# Fitting a helical minibinder to an RCK domain

How does a small protein grip a surface where positive charges sit right beside greasy side chains? Arginine and lysine need water or polar partners, while leucine and isoleucine favor being covered, so a binder has to supply different chemistry within a few helical turns. That is the problem posed by this mostly helical site on an RCK N-terminal domain-containing protein from Chloroflexota.

Target sequence: MNVIIVGAGNVGSSVARKLSDLGHRITVVERDPKAVSLLPRGRVDSGAMTVIHRDGTKRRSMVEAGISDTDVFIAATGKDSLNGLAAQRAKIVYRVDKVLTVVKDEGARTLYESLGITTINRASLTSDQLVNELAEEA

Starting minibinder, 84 residues: MSPKLRKFAEEVESFRKRGEALMKRAGPDIVEDIEDLLAILRAQIKVLEKVEKTGVFEKFVNKHFEMLAFYEMKLQQMKEEVDS

The two are predicted to dock like this:
Amino acid sequence: MNVIIVGAGNVGSSVARKLSDLGHRITVVERDPKAVSLLPRGRVDSGAMTVIHRDGTKRRSMVEAGISDTDVFIAATGKDSLNGLAAQRAKIVYRVDKVLTVVKDEGARTLYESLGITTINRASLTSDQLVNELAEEA
Amino acid sequence: MSPKLRKFAEEVESFRKRGEALMKRAGPDIVEDIEDLLAILRAQIKVLEKVEKTGVFEKFVNKHFEMLAFYEMKLQQMKEEVDS
């Protein structure tokens, strides 16, 4: 599958690596060269993973990343406002079939889900897992 | 203010700030980015009107319409400047 990931921080780079290991074609949009250094060099050098060194808030960055032909779009930056803009553009303007975004704050979940965007709350996942471990021990 | 209302207010402010930032940056792609913001705002309004039958979010719906009008005006001004 063709996958675009916005953000190469800890979450974005880990997702890119794992999906690339599964054989997917990955394009990562990330402006910060320090974050880009987290991506697996061999896959970038071979062309299995493409890096777009651009501002993820710009339409032209998405066009360069091939958003019109992508199957999956993932917004995984550390900034909810950027994630929200990128995910909504992907879903609303480009009608990408599967759009996911990472959020720190659940406040926009209803809006995003109503627009057809899957939200992943990082803090909620962690706290739910900790509570689950305690419940299973009981 | 409820967490839902607070987040909607943050989204409104986020789009306003994005529009202001785009206007400070010269370039041929600024019109396209504003067009995308308008399309997003229209879709958000459609969702909010469907959900907001109780009147709780009415001021946020009005805020979205105000932003829509503002950016439509700015987009028209930018197109006129490019054409001249």
């Amino acid at each position: 599958m063709n996958v675009i990931i916005v953000g190469a921080g800890n979450v974005g780079s880990s997702v890119a690596r794992k999906l690339s290991d599964l054989g997917h074609r990955i394009t990562v949009v990330e402006r910060d060269p320090k974050a880009v250094s987290l991506l697996p060099r061999g896959r970038v050098d071979s062309g299995a993973m493409t890096v777009i060194h651009r501002d993820g808030t710009k339409r032209r960055s998405m066009v360069e990343a091939g958003i019109s032909d992508t199957d999956v779009f993932i917004a995984a930056t550390g900034k909810d406002s950027l994630n929200g803009l990128a995910a909504q553009r992907a879903k609303i303007v480009y009608r990408v079939d599967k759009v996911l975004t990472v959020v720190k704050d659940e406040g926009a979940r209803t809006l995003y889900e109503s627009l057809g965007i899957t939200t992943i709350n990082r803090a909620s996942l962690t706290s739910d897992q900790l509570v689950n471990e305690l419940a299973e021990e009981a | 203010m409820s967490p839902k209302l607070r987040k909607f207010a943050e989204e409104v402010e986020s789009f306003r700030k994005r529009g202001e930032a785009l206007m400070k940056r010269a370039g041929p792609d600024i019109v396209e980015d504003i067009e995308d913001l308008l399309a997003i705002l229209r879709a958000q309004i459609k969702v909010l009107e469907k959900v907001e039958k109780t009147g709780v979010f009415e001021k946020f719906v009005n805020k979205h319409f105000e932003m829509l009008a503002f950016y439509e005006m700015k987009l028209q001004q930018m197109k006129e400047e490019v054409d001249s």

At the start, the binder's second helix sets E32, D33 and D36 against the target's basic patch of K58, R59, R60 and R89. Further along, binder I40, A43 and V47 meet a nonpolar stretch that includes target I92, L111 and L115. The binder's first helix also touches the target.

All structures and outcomes here are computed rather than measured, so every effect on binding is a prediction. Each variant is built on the running best, initially the starting design.

## H64F

In the H64F variant, the binder's predicted hold on the target is about the same. Position 64 lies in the binder's third helix, and neither histidine nor phenylalanine makes a lasting contact from there. The change is not kept.

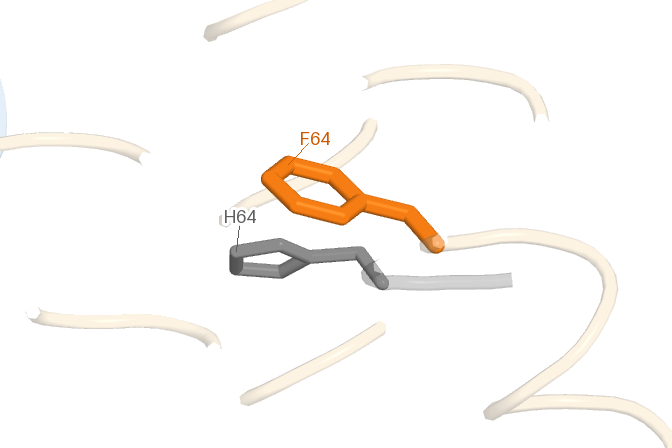
H64F, with the old side chain in gray and the new in orange; target residues, blue in these close-ups, are too distant to appear. The close-ups each come from a single predicted structure, whose polar contacts are dashed; the discussion ignores those that don't recur across predictions.

## Q44H

Predicted binding after Q44H is on par with that of the running best. Like glutamine, histidine at this second-helix position hydrogen-bonds to target Q88 and rests against target L111, so it appears to do the same job. The starting design stays.

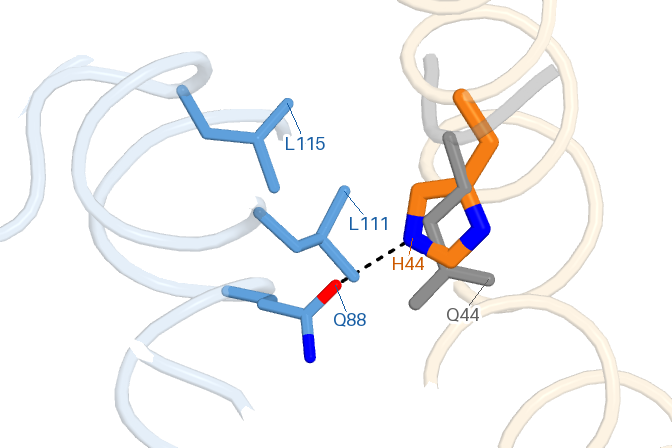
Q44H beside target Q88, L111 and L115.

## A43R + K59Y

The models mark A43R + K59Y as probably neutral. Arginine at binder position 43 keeps alanine's contact with target I92 and also reaches L115, while binder V47 loses target L111. Position 59, in the binder's third helix, has no stable contact before or after. Neither change is carried forward.

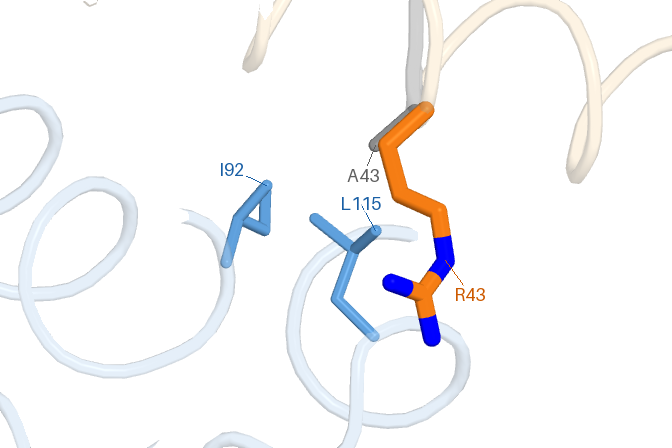
A43R with target I92 and L115.

## F8E + P28K

In the F8E + P28K variant, the modelled hold on the target is far stronger. In the binder's first helix, F8 lies against target L111. Glutamate keeps that contact, adds target A108 and T110, and hydrogen-bonds to both the side chain and backbone of T110. Binder P28 only grazes target R60, and lysine there finds no regular partner.

Elsewhere, binder E35 gains a salt bridge to target R59, and binder L5 meets target T110. The new hydrogen bonds are a plausible source of the gain, but neither change is tested alone. Both enter the new running best.

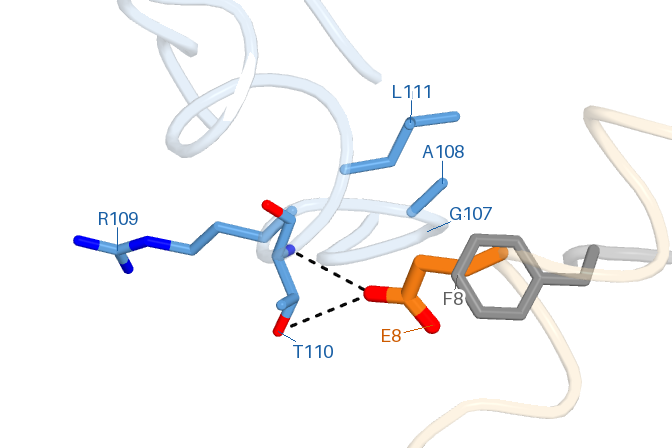
F8E with target G107, A108, R109, T110 and L111.

## E35Y

Computed binding after E35Y is far worse than that of the running best. The second-helix glutamate pairs with target R59, whereas uncharged tyrosine makes no lasting contact. Binder D33 also loses its salt bridge to target K58. Poorer charge pairing probably explains the drop, and E35 stays.

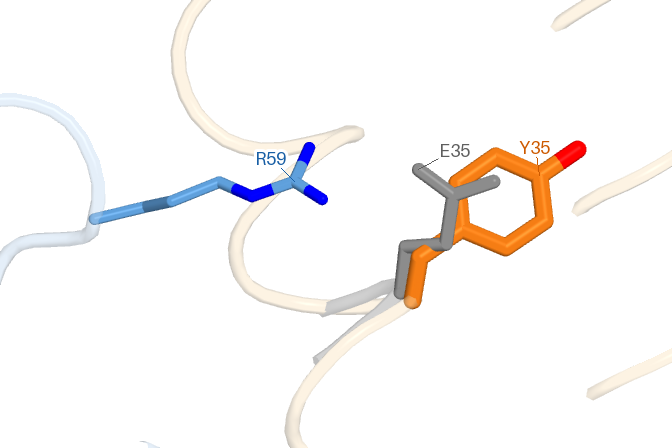
E35Y near target R59.

## E32D + Q44N

E32D + Q44N is predicted to give a much worse binder. Each change shortens a second-helix side chain by one carbon. Binder position 32 switches its salt bridge from target R60 to R59, while N44 retains glutamine's contacts with target Q88 and L111. Farther away, binder E8 loses its hydrogen bond to the backbone of target T110. Reach may matter, but the blame cannot be divided, and both changes are dropped.

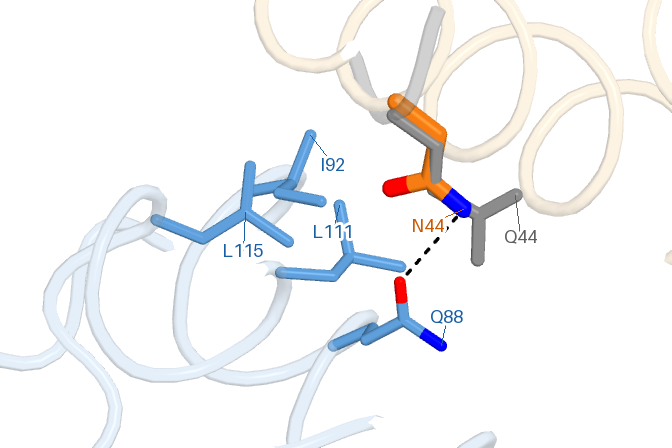
Q44N among target Q88, I92, L111 and L115.

## D36E

In the D36E variant, the expected hold on the target is far weaker. Binder D36 forms salt bridges with target R59 and R89. Glutamate still touches both, along with target V93, but bridges only to R89, and binder E32 switches from target R60 to R59. Since the charge is unchanged, the shorter side chain seems to fit these arginines better. D36 stays.

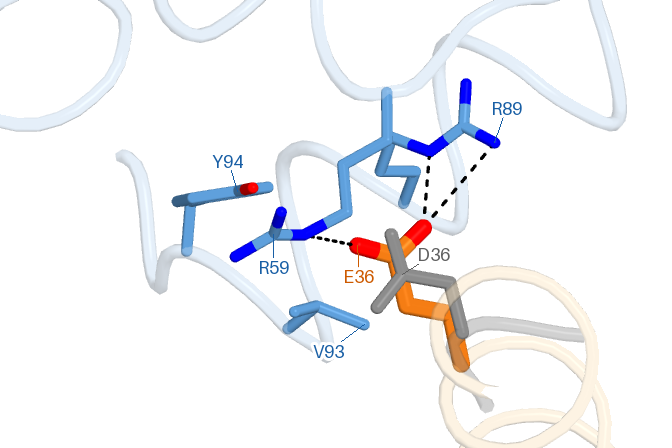
D36E with target R59, R89, V93 and Y94.

## F15R

Predicted binding after F15R falls far below that of the running best. The first-helix phenylalanine covers target L85 and Q88, while arginine settles on no target residue. Replacing a ring with a charge beside a leucine probably sacrifices useful nonpolar packing. F15 is retained.

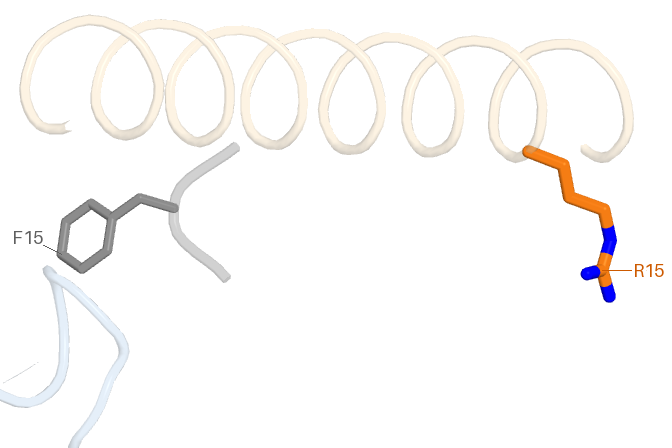
F15R, with the old binder laid onto the new pose and no target residue near enough to draw.

## L37Y + L48M

The models rate L37Y + L48M as a much worse binder. Tyrosine at binder position 37 presses against target L85, which leucine only brushes, and methionine at 48 preserves a contact with target L111. However, binder E11 and F15 both lose their contacts with target Q88. The bulkier tyrosine may disturb its neighbors, though its effect is not isolated. Both leucines stay.

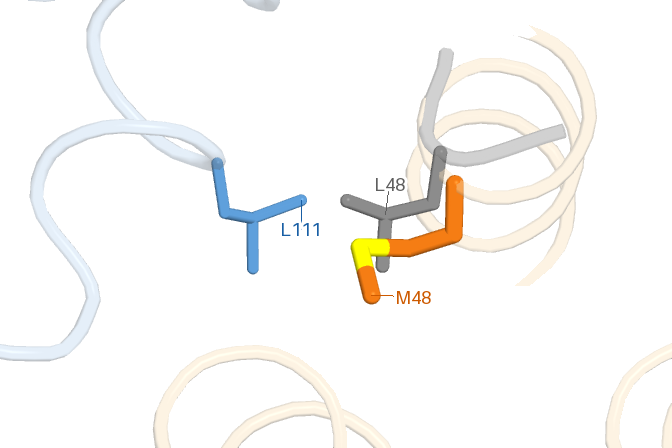
L48M next to target L111.

## F15K + D29H

In the F15K + D29H variant, the predicted hold is far weaker. The changes remove the binder's ring from target L85 and Q88, and an acid from the edge of target R60. The variant cannot be placed reliably, so there are no new contacts to explain the result. Neither change is kept.

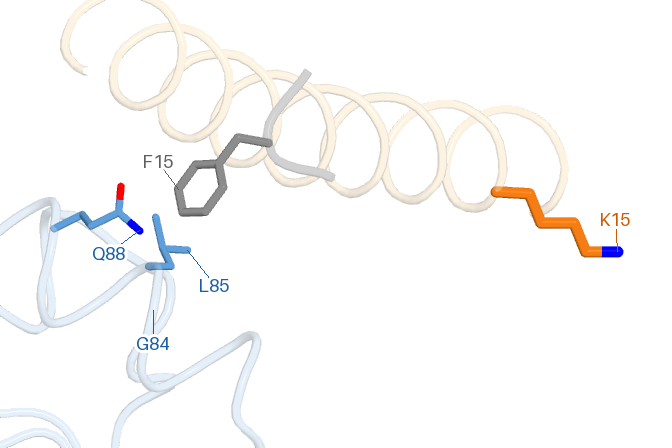
F15K laid onto the earlier design's pose, with target G84, L85 and Q88.

## D29E

Modelled binding after D29E is worse than that of the running best. Binder D29 only skims target R60, and the longer glutamate forms a salt bridge with it. But binder E32 loses its own bridge to R60, and binder D33 loses its bridge to target K58. The new pair seems to come at its neighbors' expense, and D29 stays.

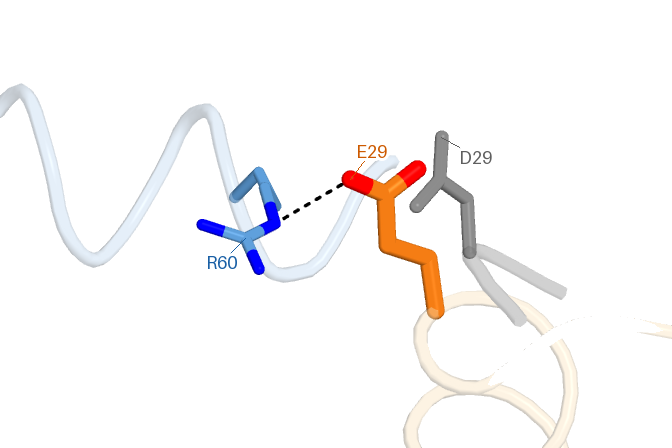
D29E beside target R60.

## E11M

E11M is predicted to make a better binder. In the first helix, E11 hydrogen-bonds to target Q88 and Y112 and touches L111, whereas methionine has no persistent target contact. Those local losses do not explain the gain.

The modelled pose is different, however. The binder's second helix remains on the site, but its third helix now makes contact in place of the first, with binder Y71 hydrogen-bonding to target Q88. Removing the glutamate may favor this arrangement. E11M joins F8E and P28K in the running best.

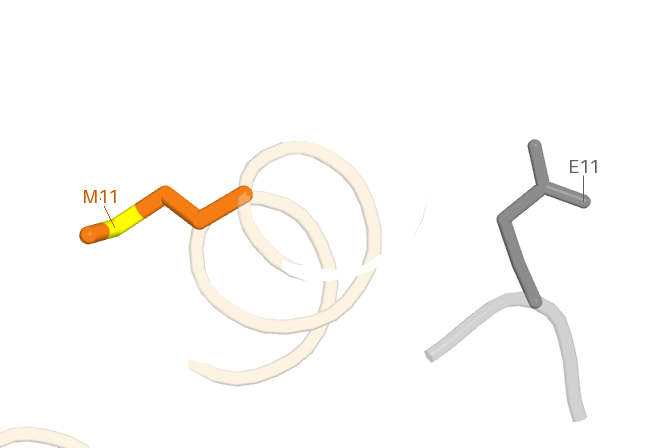
E11M, with the old binder laid onto the new pose and no target residue close enough to show.

## K59Y + K74L

In the K59Y + K74L variant, the computed hold on the target is far weaker. Both third-helix lysines now belong to the interface: binder K59 lies against target G107, and binder K74 hydrogen-bonds to target T57. Neither replacement keeps a stable contact, and the binder moves on the target. Either loss could contribute, and both lysines stay.

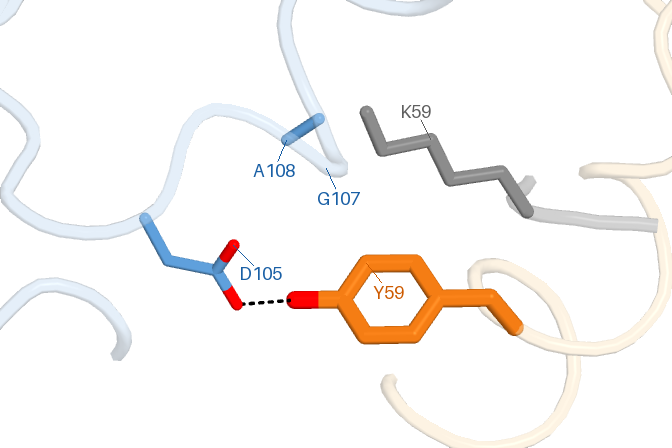
K59Y, with the old binder laid onto the new pose, near target D105, G107 and A108.

## I40Q

Predicted binding after I40Q is far worse than that of the running best. Binder I40 sits in the middle of the second helix, against target Q88, R89 and I92. The glutamine variant yields no trustworthy pose, but a polar amide plausibly suits this spot less well than a branched hydrocarbon. I40 stays.

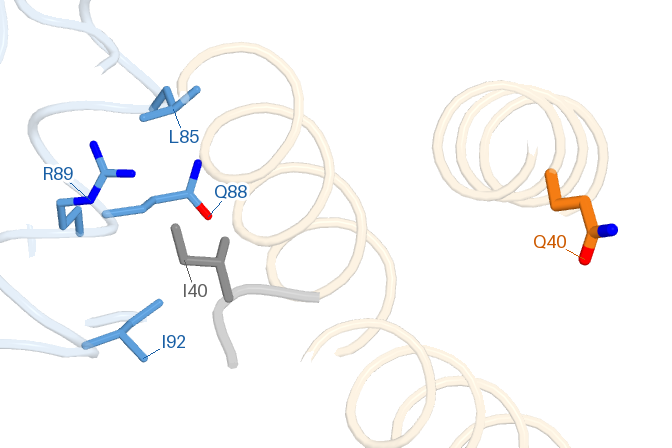
I40Q laid onto the earlier design's pose, with target L85, Q88, R89 and I92.

## A43R + H64F

The models mark A43R + H64F as a much worse binder. Beforehand, binder A43 touches target I92 and binder H64 has no regular target partner. Afterward, the complex is too uncertain for contacts to offer an explanation. Both changes appear in neutral variants of the starting design, so either their combination or the altered background may be responsible. Neither is kept.

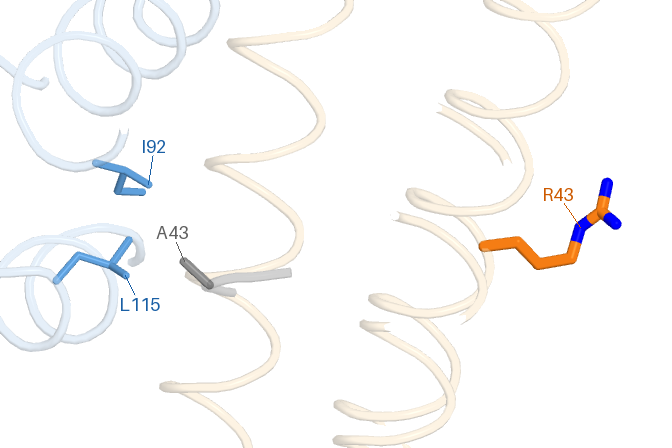
A43R laid onto the earlier design's pose, with target I92 and L115.

## E32G

In the E32G variant, the expected hold on the target is weaker. Binder E32 lies along target R59, which glycine hardly reaches, and binder D29 loses the salt bridge it now makes with target R60. Glycine may also loosen the helix. E32 is retained.

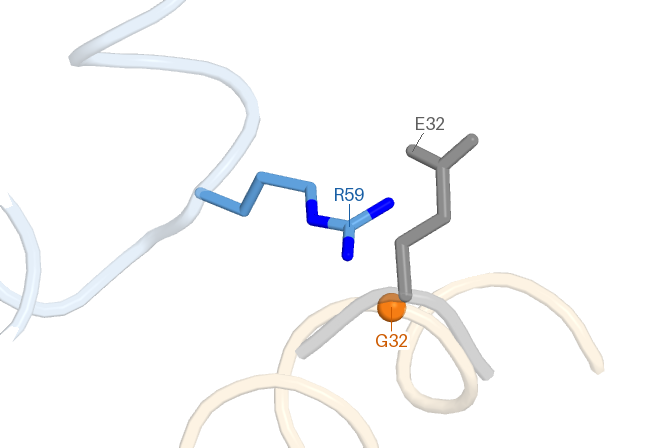
E32G beside target R59.

## K59Y

Computed binding after K59Y alone is far worse than that of the running best. The binder's lysine touches target G107, while tyrosine finds no lasting contact and the pose changes. This change is therefore harmful in the models even without K74L. Its earlier tolerance alongside A43R probably reflects a pose with the third helix off the interface. K59 stays.

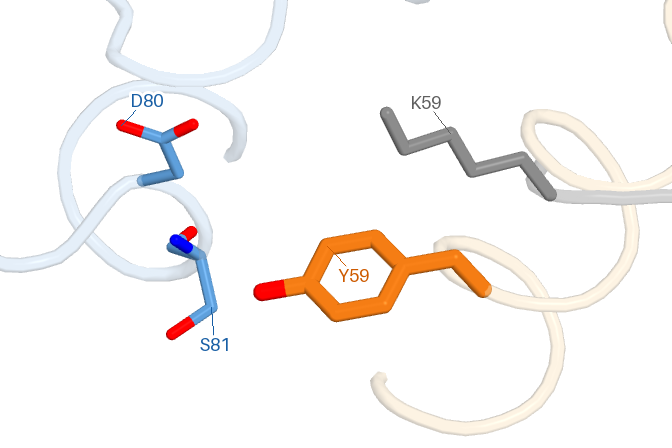
K59Y, with the old binder laid onto the new pose, near target D80 and S81.

## D33N

D33N is predicted to give a far worse binder. Binder D33 nestles against target K58 and R59, hydrogen-bonds to the R59 backbone and forms a salt bridge with target R89. Asparagine makes only a hydrogen bond to R89, and the binder shifts. The two side chains are nearly the same size, which points to the charged carboxylate as the important feature. D33 stays.

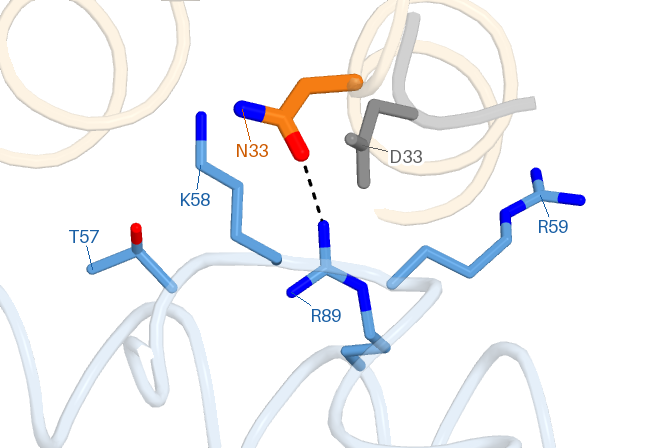
D33N with target T57, K58, R59 and R89.

## F8E + E11M + P28K

The best design overall carries F8E + E11M + P28K. It is predicted to bind far better than the start, through a confidently modelled interface on its second and third helices.

Final sequence: MSPKLRKEAEMVESFRKRGEALMKRAGKDIVEDIEDLLAILRAQIKVLEKVEKTGVFEKFVNKHFEMLAFYEMKLQQMKEEVDS

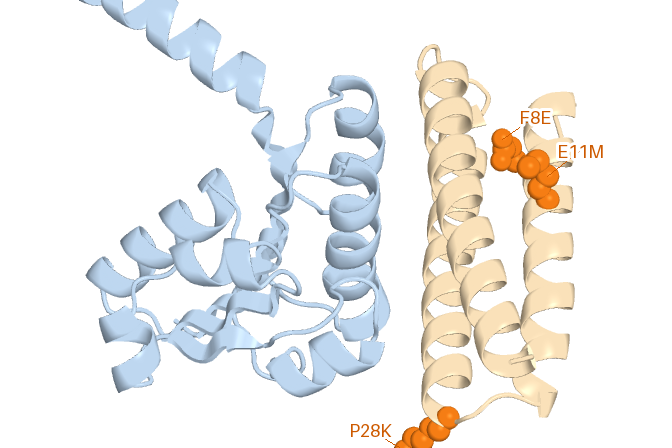
The final complex, with the target in pale blue, the binder in pale orange and side chains that differ from the start as orange spheres.

## What this target wants from a binder

The predictions favor acids of the right length facing the basic patch. Binder D33 pairs with target R89, D36 with target R59 and R89, and D29 with target R60, while binder E32 rests along target R59. Further along that helix they favor nonpolar side chains: binder L37 on target L85, I40 and A43 on target I92, and V47 on target S114 and L115. Binder Q44 adds a hydrogen bond to target Q88.

In the final pose, the third helix supplies the rest. Binder F60, M67, F70 and Y71 cover the surface around target L85 and L111, while binder K63 and E81 pair with target D105 and K58, although no variant tests these positions. Lysine is favored at binder position 59, against target G107. Binder K74, which hydrogen-bonds to target T57, is tested only in a pair.

The predictions argue against neutralizing binder D33, lengthening D29 or D36, trimming E32 to glycine or making I40 polar. While the first helix faces the target, they also disfavor a positive charge at binder position 15 and tyrosine in place of E35. Finally, they favor rechecking any apparently harmless change once the pose has moved.